# Side-chain swaps in a nanobody against a clostridial acetyltransferase

A tyrosine projects from a helix of the target, a GNAT family acetyltransferase from Clostridia, offering a broad ring for packing and a hydroxyl for hydrogen bonding. The binder modelled against it is a 123-residue nanobody. All structures and binding outcomes here are computed, not measured.

Target sequence: MAMIDPNGIMPLNFFKYKGVYTGQHNGMRYMLKQTGEKPDLKLSACVWRGPYASCAVKEEDKTTEIFELTEDGRLAAVEWIRQQYESRLDYWKAAPSIKDAVPIVHE

Starting nanobody: EVQLLESGGGLVQPGGSLRLSCAASGFTISKYDTSWVRQAPGKGPEWVSGIYPRRRGTYYADSVKGRFTISRDNSKNTLYLQMNSLRAEDTAVYYCARHDYDDDYDDDEGKYRGQGTLVTVSS

In silico complex, binder last:
Amino acid sequence: MAMIDPNGIMPLNFFKYKGVYTGQHNGMRYMLKQTGEKPDLKLSACVWRGPYASCAVKEEDKTTEIFELTEDGRLAAVEWIRQQYESRLDYWKAAPSIKDAVPIVHE
Amino acid sequence: EVQLLESGGGLVQPGGSLRLSCAASGFTISKYDTSWVRQAPGKGPEWVSGIYPRRRGTYYADSVKGRFTISRDNSKNTLYLQMNSLRAEDTAVYYCARHDYDDDYDDDEGKYRGQGTLVTVSS
């Protein structure tokens, strides 16, 4: 099963040093990164429908959840991403390829 | 007392290679998660690579993947970073760090690290 695997994602210390990890799974894009300020740093997990990078996607089209910046929190974030994938399969499968992306319609 | 001593830095041309060493004392290096972190002038620290015995893995930041190799020699209690195909953006002070925690929320970043070794990549 080609599911999102926590061992295939960067270790906790990568995020503690402000690393940003992005991935994809069958039309779903996702990002993990540190958020917040000391002493209350957290781990942010965000999903959106591809093909575009996070910066090209409106915030209203993203789903974000906050986790503790701990190994338990990292594992929970990865599980949450898996659940987001499984809960909206048709939505993710409908993601266009970059060649087929529909131009923005001005209305 | 836990000590880490980095060495092997220097001035090298783009495309060159260096091997950094981190001699550990006061603990057994093979029993701890250890990593290399670098800090370029005027920038915050950047995690480069780590070796994680409990998870049986080595990990690399995308910026160095394929060019750098982390390793250790348990008989010498020493961590290494082999750096190949060096680029100007690799210029930084390189530190080795031990992550001393039973869980993953130790918030004392770089608590156990040495004084660093300077790598300058310049033509």
């Amino acid at each position: 099963m080609a599911m999102i695997d926590p061992n295939g994602i960067m270790p906790l210390n990568f995020f503690k040093y402000k690393g940003v990890y992005t991935g994809q799974h069958n039309g779903m894009r996702y990002m993990l990164k540190q958020t917040g300020e000391k002493p209350d740093l957290k781990l942010s997990a965000c999903v959106w429908r591809g093909p575009y990078a996070s910066c090209a996607v409106k915030e209203e089209d993203k789903t974000t959840e906050i986790f503790e910046l701990t190994e338990d929190g990292r594992l929970a974030a990865v599980e949450w991403i898996r659940q987001q994938y499984e809960s909206r399969l048709d939505y993710w499968k409908a993601a266009p390829s970059i060649k087929d992306a529909v131009p923005i319609v001005h209305e | 007392e836990v000590q880490l001593l980095e060495s092997g830095g220097g001035l090298v041309q783009p495309g060159g290679s260096l091997r950094l060493s981190c001699a550990a004392s006061g603990f057994t290096i093979s029993k701890y998660d250890t990593s290399w972190v670098r800090q370029a002038p005027g920038k915050g620290p950047e995690w480069v690579s780590g070796i994680y015995p409990r998870r049986r893995g080595t990990y690399y930041a995308d910026s160095v993947k394929g060019r750098f190799t982390i390793s250790r020699d348990n008989s010498k209690n020493t961590l290494y970073l082999q750096m190949n195909s060096l680029r100007a953006e690799d210029t930084a002070v390189y530190y080795c760090a031990r992550h001393d925690y039973d869980d993953d929320y130790d918030d004392d970043e770089g608590k156990y690290r040495g004084q660093g070794t300077l790598v300058t990549v310049s033509s």

Numbering is sequential along each chain, with no antibody scheme, and residues belong to the binder unless marked as the target's.

That tyrosine, target Tyr17, lies against framework residues Val37, Pro45 and Trp47 and meets Glu109 and Gly110 of the CDR3 loop. Trp47 also covers target Met10, Pro11, Asn13 and Phe14. In CDR2, Tyr52, Arg55 and Tyr59 gather around target Pro11, while His99 of CDR3 hydrogen-bonds to target Asn13. Each variant is built on the best design so far, the incumbent.

## Y52W

For Y52W, the predicted binding verdict is unfavorable. Tyr52 rests on target Pro11, a common pairing of aromatic ring and proline. With tryptophan the binder cannot be placed reliably, so crowding by the larger ring is only a possible explanation. The starting design stays.

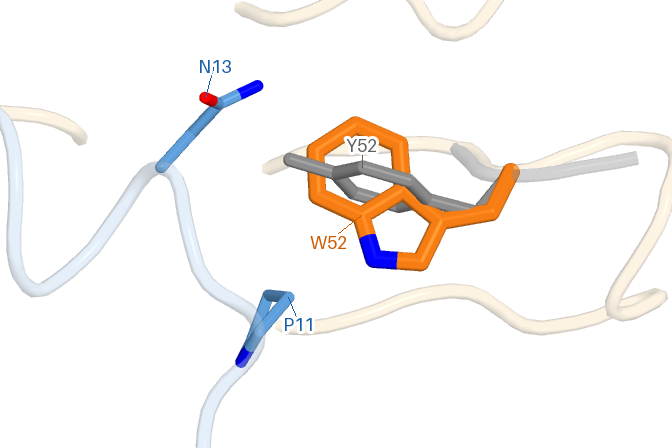
Y52W laid onto the incumbent's pose, with the old side chain gray, the new one orange, and target Pro11 and Asn13 blue. Here and below, any dashes link polar atoms that lie close in one sampled model; only those that persist from model to model count as bonds in the text.

## Y52F, R55H and D106E

The Y52F, R55H, D106E variant is one to drop: it is predicted to bind worse. Tyr52 and Arg55 both lean on target Pro11, whereas Asp106 in CDR3 has no steady partner. The variant's position on the target is uncertain, and no single swap can be blamed.

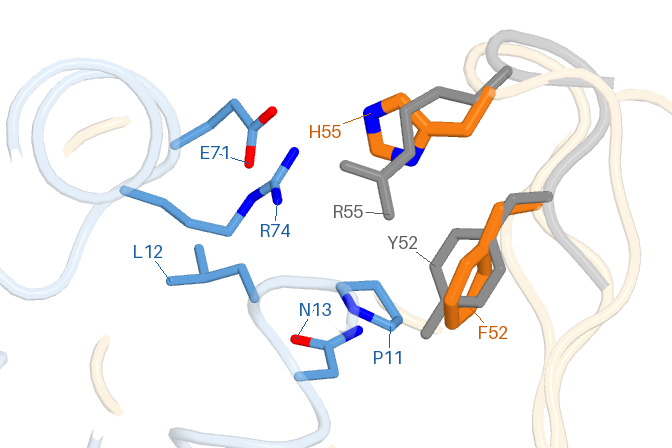
R55H and Y52F overlaid on the incumbent's pose near target Pro11, Asn13, Glu71 and Arg74.

## R55E

The binder bearing R55E is expected to perform like the incumbent, which stays. Arg55 touches target Pro11 but lies near the like charge of target Arg74. Glutamate might relieve that repulsion while introducing another with target Glu71, though there is no dependable pose to check.

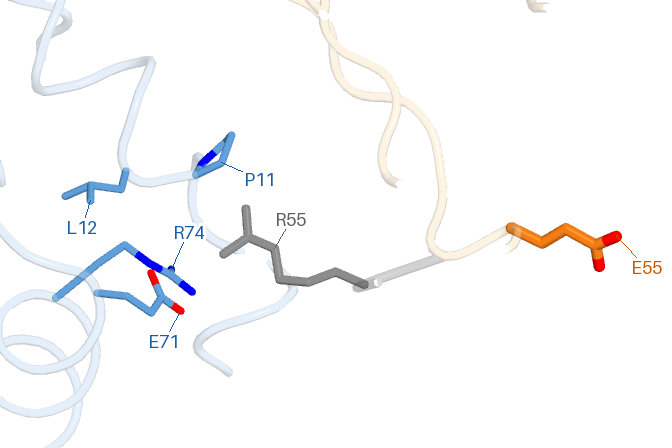
R55E overlaid on the incumbent's pose beside target Pro11, Leu12, Glu71 and Arg74.

## G57R

If G57R is made, predicted binding improves. Gly57 in CDR2 has no side chain and no lasting contact. Arginine reaches target Asn7, lying against it and hydrogen-bonding to its backbone, and this added attachment probably explains the gain. G57R is carried forward.

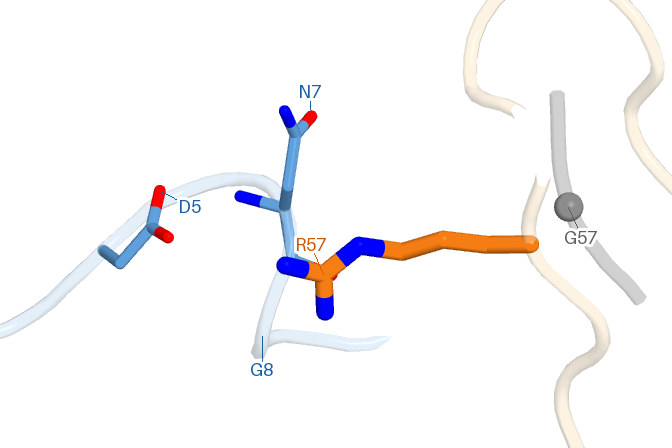
G57R with target Asp5, Asn7 and Gly8.

## Y59L

When you put Y59L into the binder, predicted affinity falls sharply. In the incumbent, Tyr59 covers target Met10 and Pro11 and hydrogen-bonds to the backbone of target Asn7. Leucine has neither the flat ring nor the hydroxyl, a plausible reason why the variant finds no convincing pose. Tyr59 stays.

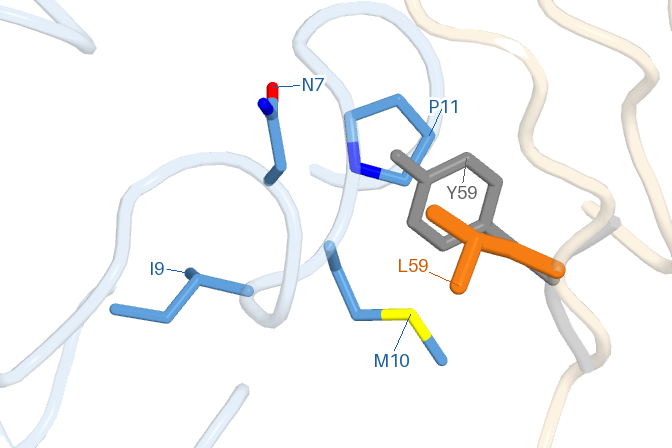
Y59L with target Asn7, Ile9, Met10 and Pro11.

## H99N, D108G and E109W

With the incumbent as the baseline, H99N, D108G and E109W together greatly raise predicted affinity. Asn99 stays against target Asn13 without histidine's hydrogen bond. Position 108 goes from grazing target Lys16 and Tyr17 to grazing target Tyr17 and Lys38. Trp109 only brushes target Tyr17, where Glu109 had packing and a backbone hydrogen bond.

The gains appear elsewhere: Tyr52 hydrogen-bonds to target Asn13, Tyr101 meets target Glu71, and Asp103 makes a backbone hydrogen bond to target Lys16. CDR3 may be settling better as a whole, but this variant cannot apportion the credit. All three swaps are carried forward.

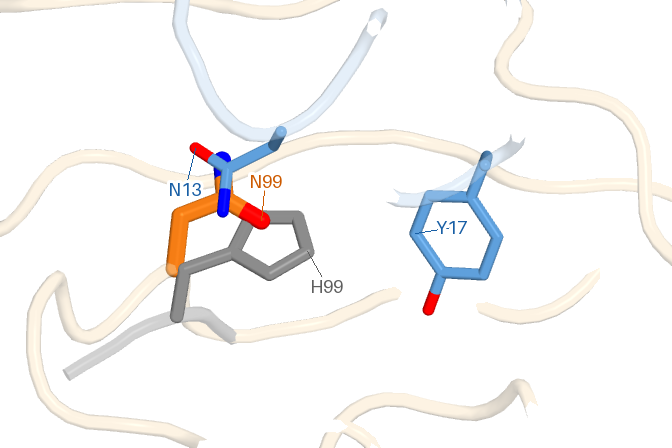
H99N with target Asn13 and Tyr17.

## Y105E, D106M and D107T

For Y105E, D106M and D107T, the computed verdict is strongly unfavorable. Tyr105 in CDR3 hydrogen-bonds to target Asn13 and lies across target Lys16 and Tyr17, while the two aspartates only skim target Lys38. Losing the ring is a tempting explanation, but the swaps come together and yield no reliable pose. None is kept.

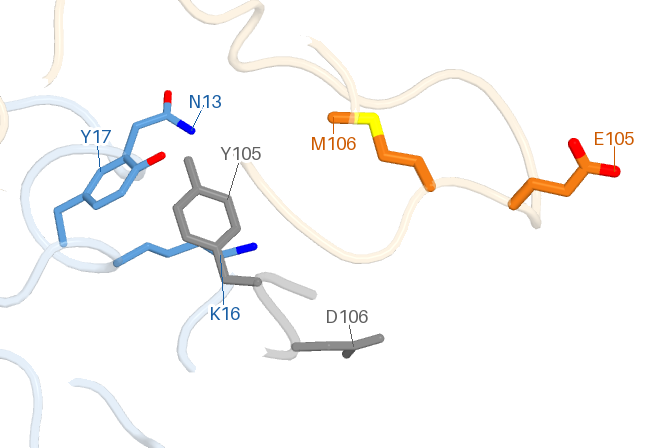
Y105E and D106M overlaid on the incumbent's pose near target Asn13, Lys16 and Tyr17.

## G108D

The G108D variant is rejected, with much weaker predicted binding. Restoring aspartate turns a glancing contact with target Lys38 into a salt bridge, and Asn99 gains a hydrogen bond to target Asn13. However, Tyr52 and Tyr105 lose their bonds to that asparagine, and Asp103 loses its bond to target Lys16. Glycine may permit a loop shape worth more than the salt bridge.

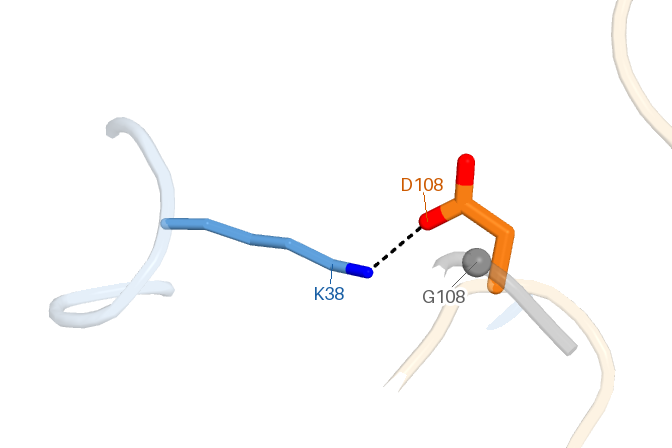
G108D with target Lys38.

## N99H

The binder bearing N99H is predicted to underperform the incumbent by a wide margin. Histidine keeps the packing against target Asn13 and recovers its hydrogen bond. Yet Tyr105 loses its own bond there and its packing against target Lys16, and Asp103 loses its backbone bond to that lysine. The bulkier ring seems to unsettle the loop, so Asn99 stays.

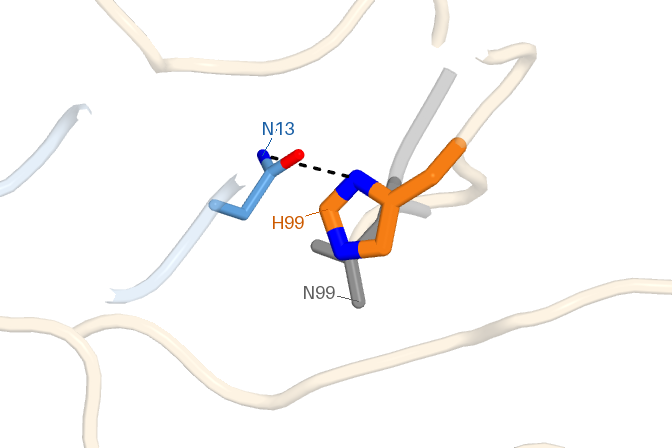
N99H with target Asn13.

## R55Y, Y101D and W109F

If R55Y, Y101D and W109F are made, modelled binding is essentially untouched. In this incumbent, Arg55 contacts target Asn7 and Pro11 and forms a salt bridge with target Glu71. Tyr55 keeps the asparagine contact and hydrogen-bonds to target Glu71 and Arg74.

Asp101 leaves target Glu71 for target Leu12 and a backbone bond to target Lys16. Phe109, like tryptophan, only brushes target Tyr17, and Trp47 loses contact with target Pro11. Gains and losses may cancel, and the incumbent stays.

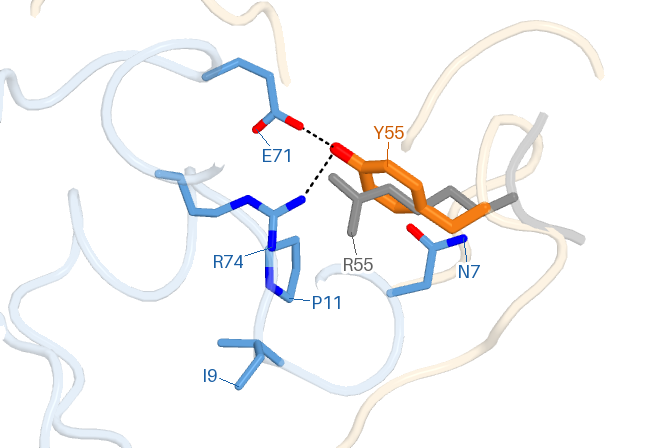
R55Y with target Asn7, Pro11, Glu71 and Arg74.

## G110L

When you put G110L into the binder, computed affinity falls steeply. Leucine preserves glycine's backbone hydrogen bond to target Tyr17 and adds packing there. But the binder shifts: Tyr52 loses its bond to target Asn13, Asn99 its packing there, and Tyr101 its contact with target Glu71. Making room for a side chain apparently disturbs the wider interface, so Gly110 stays.

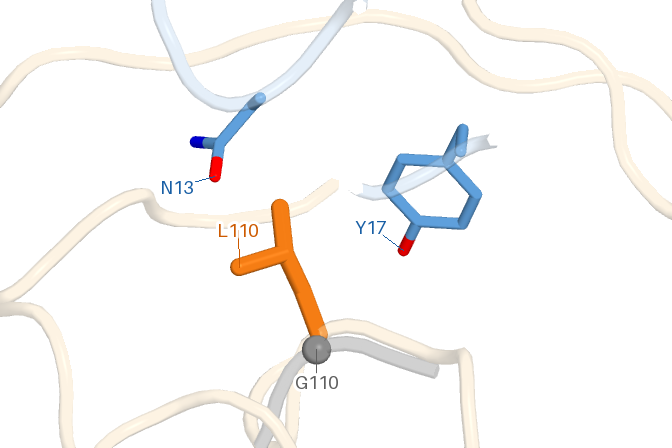
G110L with target Asn13 and Tyr17.

## D106P

Relative to the incumbent, D106P greatly lowers predicted affinity and is discarded. Asp106 only grazes target Lys38, and the variant has no trustworthy pose, so contacts do not explain the loss. Proline restricts the backbone and removes an amide hydrogen, which might distort CDR3.

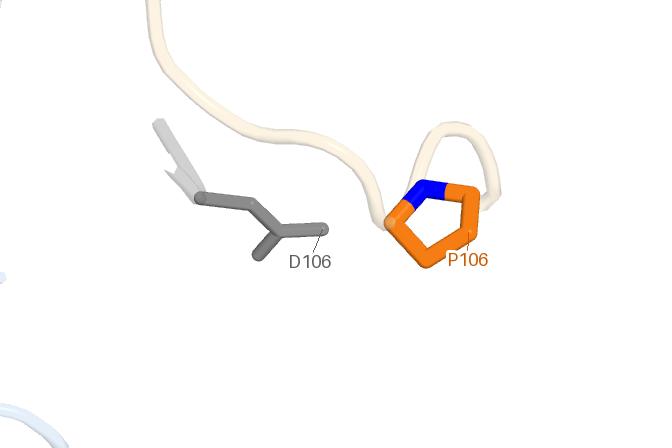
D106P overlaid on the incumbent's pose, with no target residue close enough to draw.

## D103W, Y105T and D107E

Looking at D103W, Y105T and D107E, the predicted verdict is heavily unfavorable. The binder moves, and positions that faced target Asn13, Lys16, Tyr17 and Lys38 find other partners. Trp103 lies against target Pro51 and Ile98, Thr105 makes a backbone bond to target Gln24, and Glu107 skims target Tyr21.

Tyr52 and Arg57 also lose their hydrogen bonds, and Tyr101 its packing. The new contacts seem a poor exchange for the old, and the set is dropped.

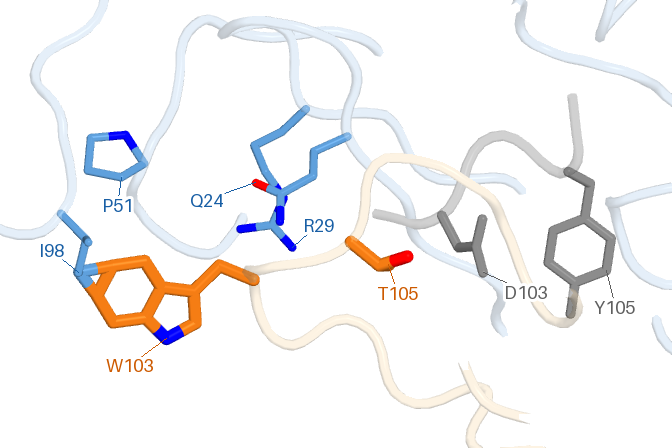
D103W and Y105T, with the old binder laid onto the new pose, near target Gln24, Arg29, Pro51 and Ile98.

## R57K

The R57K variant is one to drop, as it is expected to bind far worse. Lysine keeps the positive charge and still lies against target Asn7, but the hydrogen bond to that backbone disappears. A new bond from Asn99 to target Asn13 does not compensate. Arginine's reach and flat array of hydrogen-bond donors probably matter beyond charge alone.

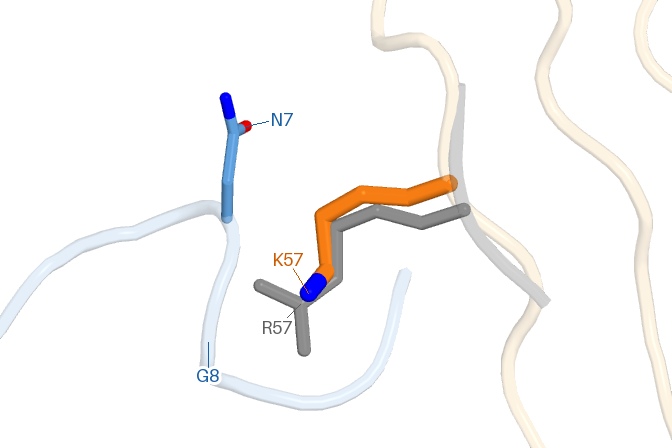
R57K with target Asn7 and Gly8.

## N99S

The binder bearing N99S falls far short of the incumbent in predicted binding. Serine trades packing against target Asn13 for a hydrogen bond, and Asp103 loses its backbone bond to target Lys16. Serine may be too small where histidine is too large; for neither is a hydrogen bond enough. Asn99 stays.

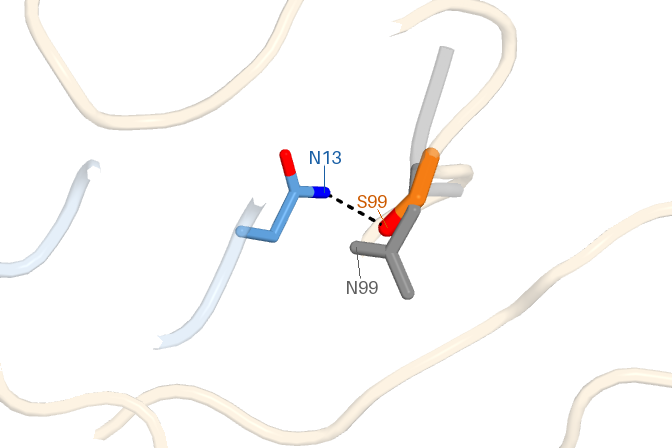
N99S with target Asn13.

## Y52W, R57Y and N99K

If Y52W, R57Y and N99K are made, binding is expected to be severely compromised. The swaps replace side chains that hold target Asn7, Pro11 and Asn13, and no clear pose emerges. Each position is sensitive when changed alone, so any could contribute. The incumbent stays.

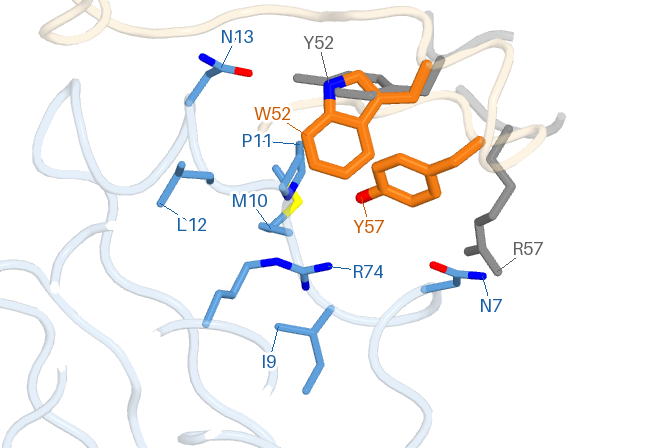
Y52W and R57Y overlaid on the incumbent's pose near target Asn7, Pro11 and Asn13.

## Y101E

When you put Y101E into the binder, predicted affinity holds. Tyrosine's packing against target Glu71 gives way to a backbone hydrogen bond to target Lys16, a bond also seen with aspartate here. The ring appears dispensable, but with no clear gain the swap is not kept.

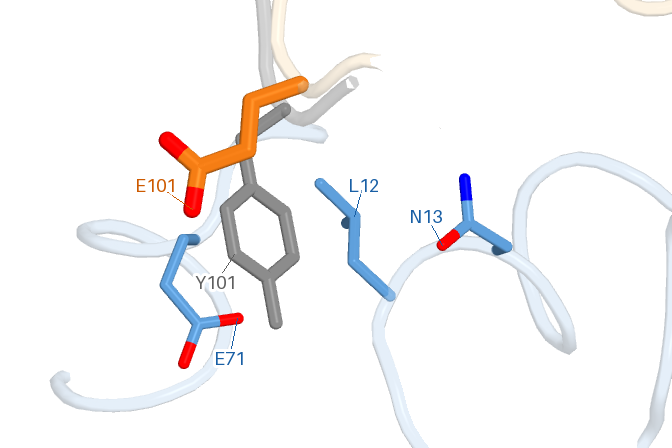
Y101E with target Leu12, Asn13 and Glu71.

## N99D

With the incumbent as the baseline, N99D raises predicted affinity. Aspartate retains the packing against target Asn13 and adds a hydrogen bond, although Tyr52 loses its own bond there. Nearly the same shape as asparagine and a stronger acceptor, it probably bonds without the disturbance that histidine and serine bring. N99D is carried forward.

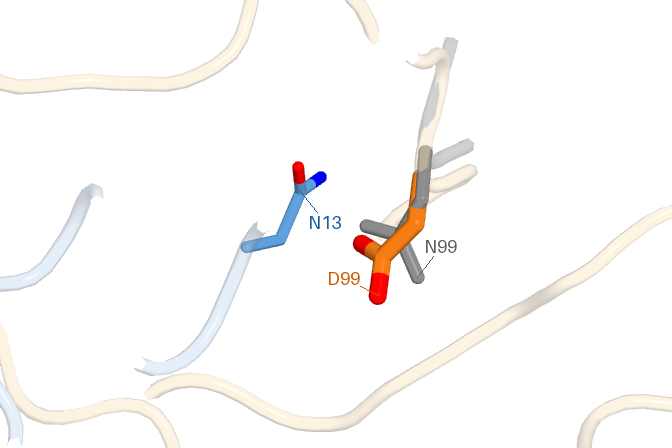
N99D with target Asn13.

## D100N

For D100N, the modelled verdict is strongly unfavorable. Asp100 in CDR3 only brushes target Asn13, and asparagine adds just a light touch on target Lys16. The losses are remote: Arg55 leaves target Asn7, Tyr101 leaves target Glu71, and Tyr105 loses a backbone bond to target Lys38. Direct contacts explain little, but the negative charge may help organize the loop. Asp100 stays.

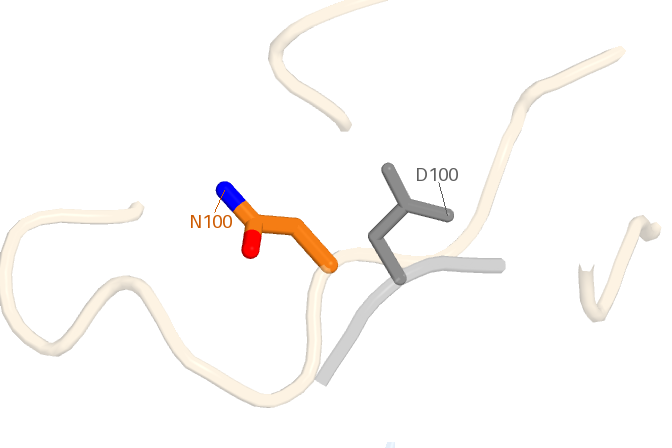
D100N, with no target residue near enough to draw.

## The resulting design

The best design carries G57R, H99D, D108G and E109W, and is predicted to bind far better than the start, with a confidently modelled interface.

Final nanobody: EVQLLESGGGLVQPGGSLRLSCAASGFTISKYDTSWVRQAPGKGPEWVSGIYPRRRRTYYADSVKGRFTISRDNSKNTLYLQMNSLRAEDTAVYYCARDDYDDDYDDGWGKYRGQGTLVTVSS

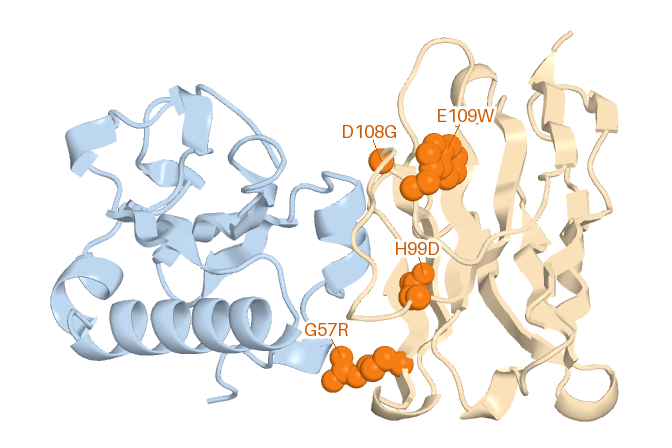
The whole final complex, with the target pale blue, the binder pale orange, and side chains that differ from the start as orange spheres.

## What this target wants from a binder

The predictions favor a nonpolar core edged with well-placed hydrogen bonds. Val37, Pro45 and Trp47, never varied here, surround target Tyr17. Tyrosines at 52 and 59 cover target Pro11 and are preferred to tryptophan and leucine, respectively. Position 57 favors arginine, which in the final model bonds to the backbone of target Asn7 and forms a salt bridge with target Asp5.

In CDR3, target Asn13 is best met by aspartate at 99, followed by asparagine. Glycine is favored at 108 and 110, and aspartate at 100. Asp103 and Tyr105 both hold target Lys16, with Tyr105 also reaching target Asn13, Tyr17 and Lys38, although neither position is tested alone. Positions 55, 101 and 109 appear more tolerant.

The predictions argue against lysine at 57, histidine or serine at 99, asparagine at 100, proline at 106, aspartate at 108 and bulk at 110. More generally, they disfavor gaining a local contact at the expense of the fit of the surrounding loop.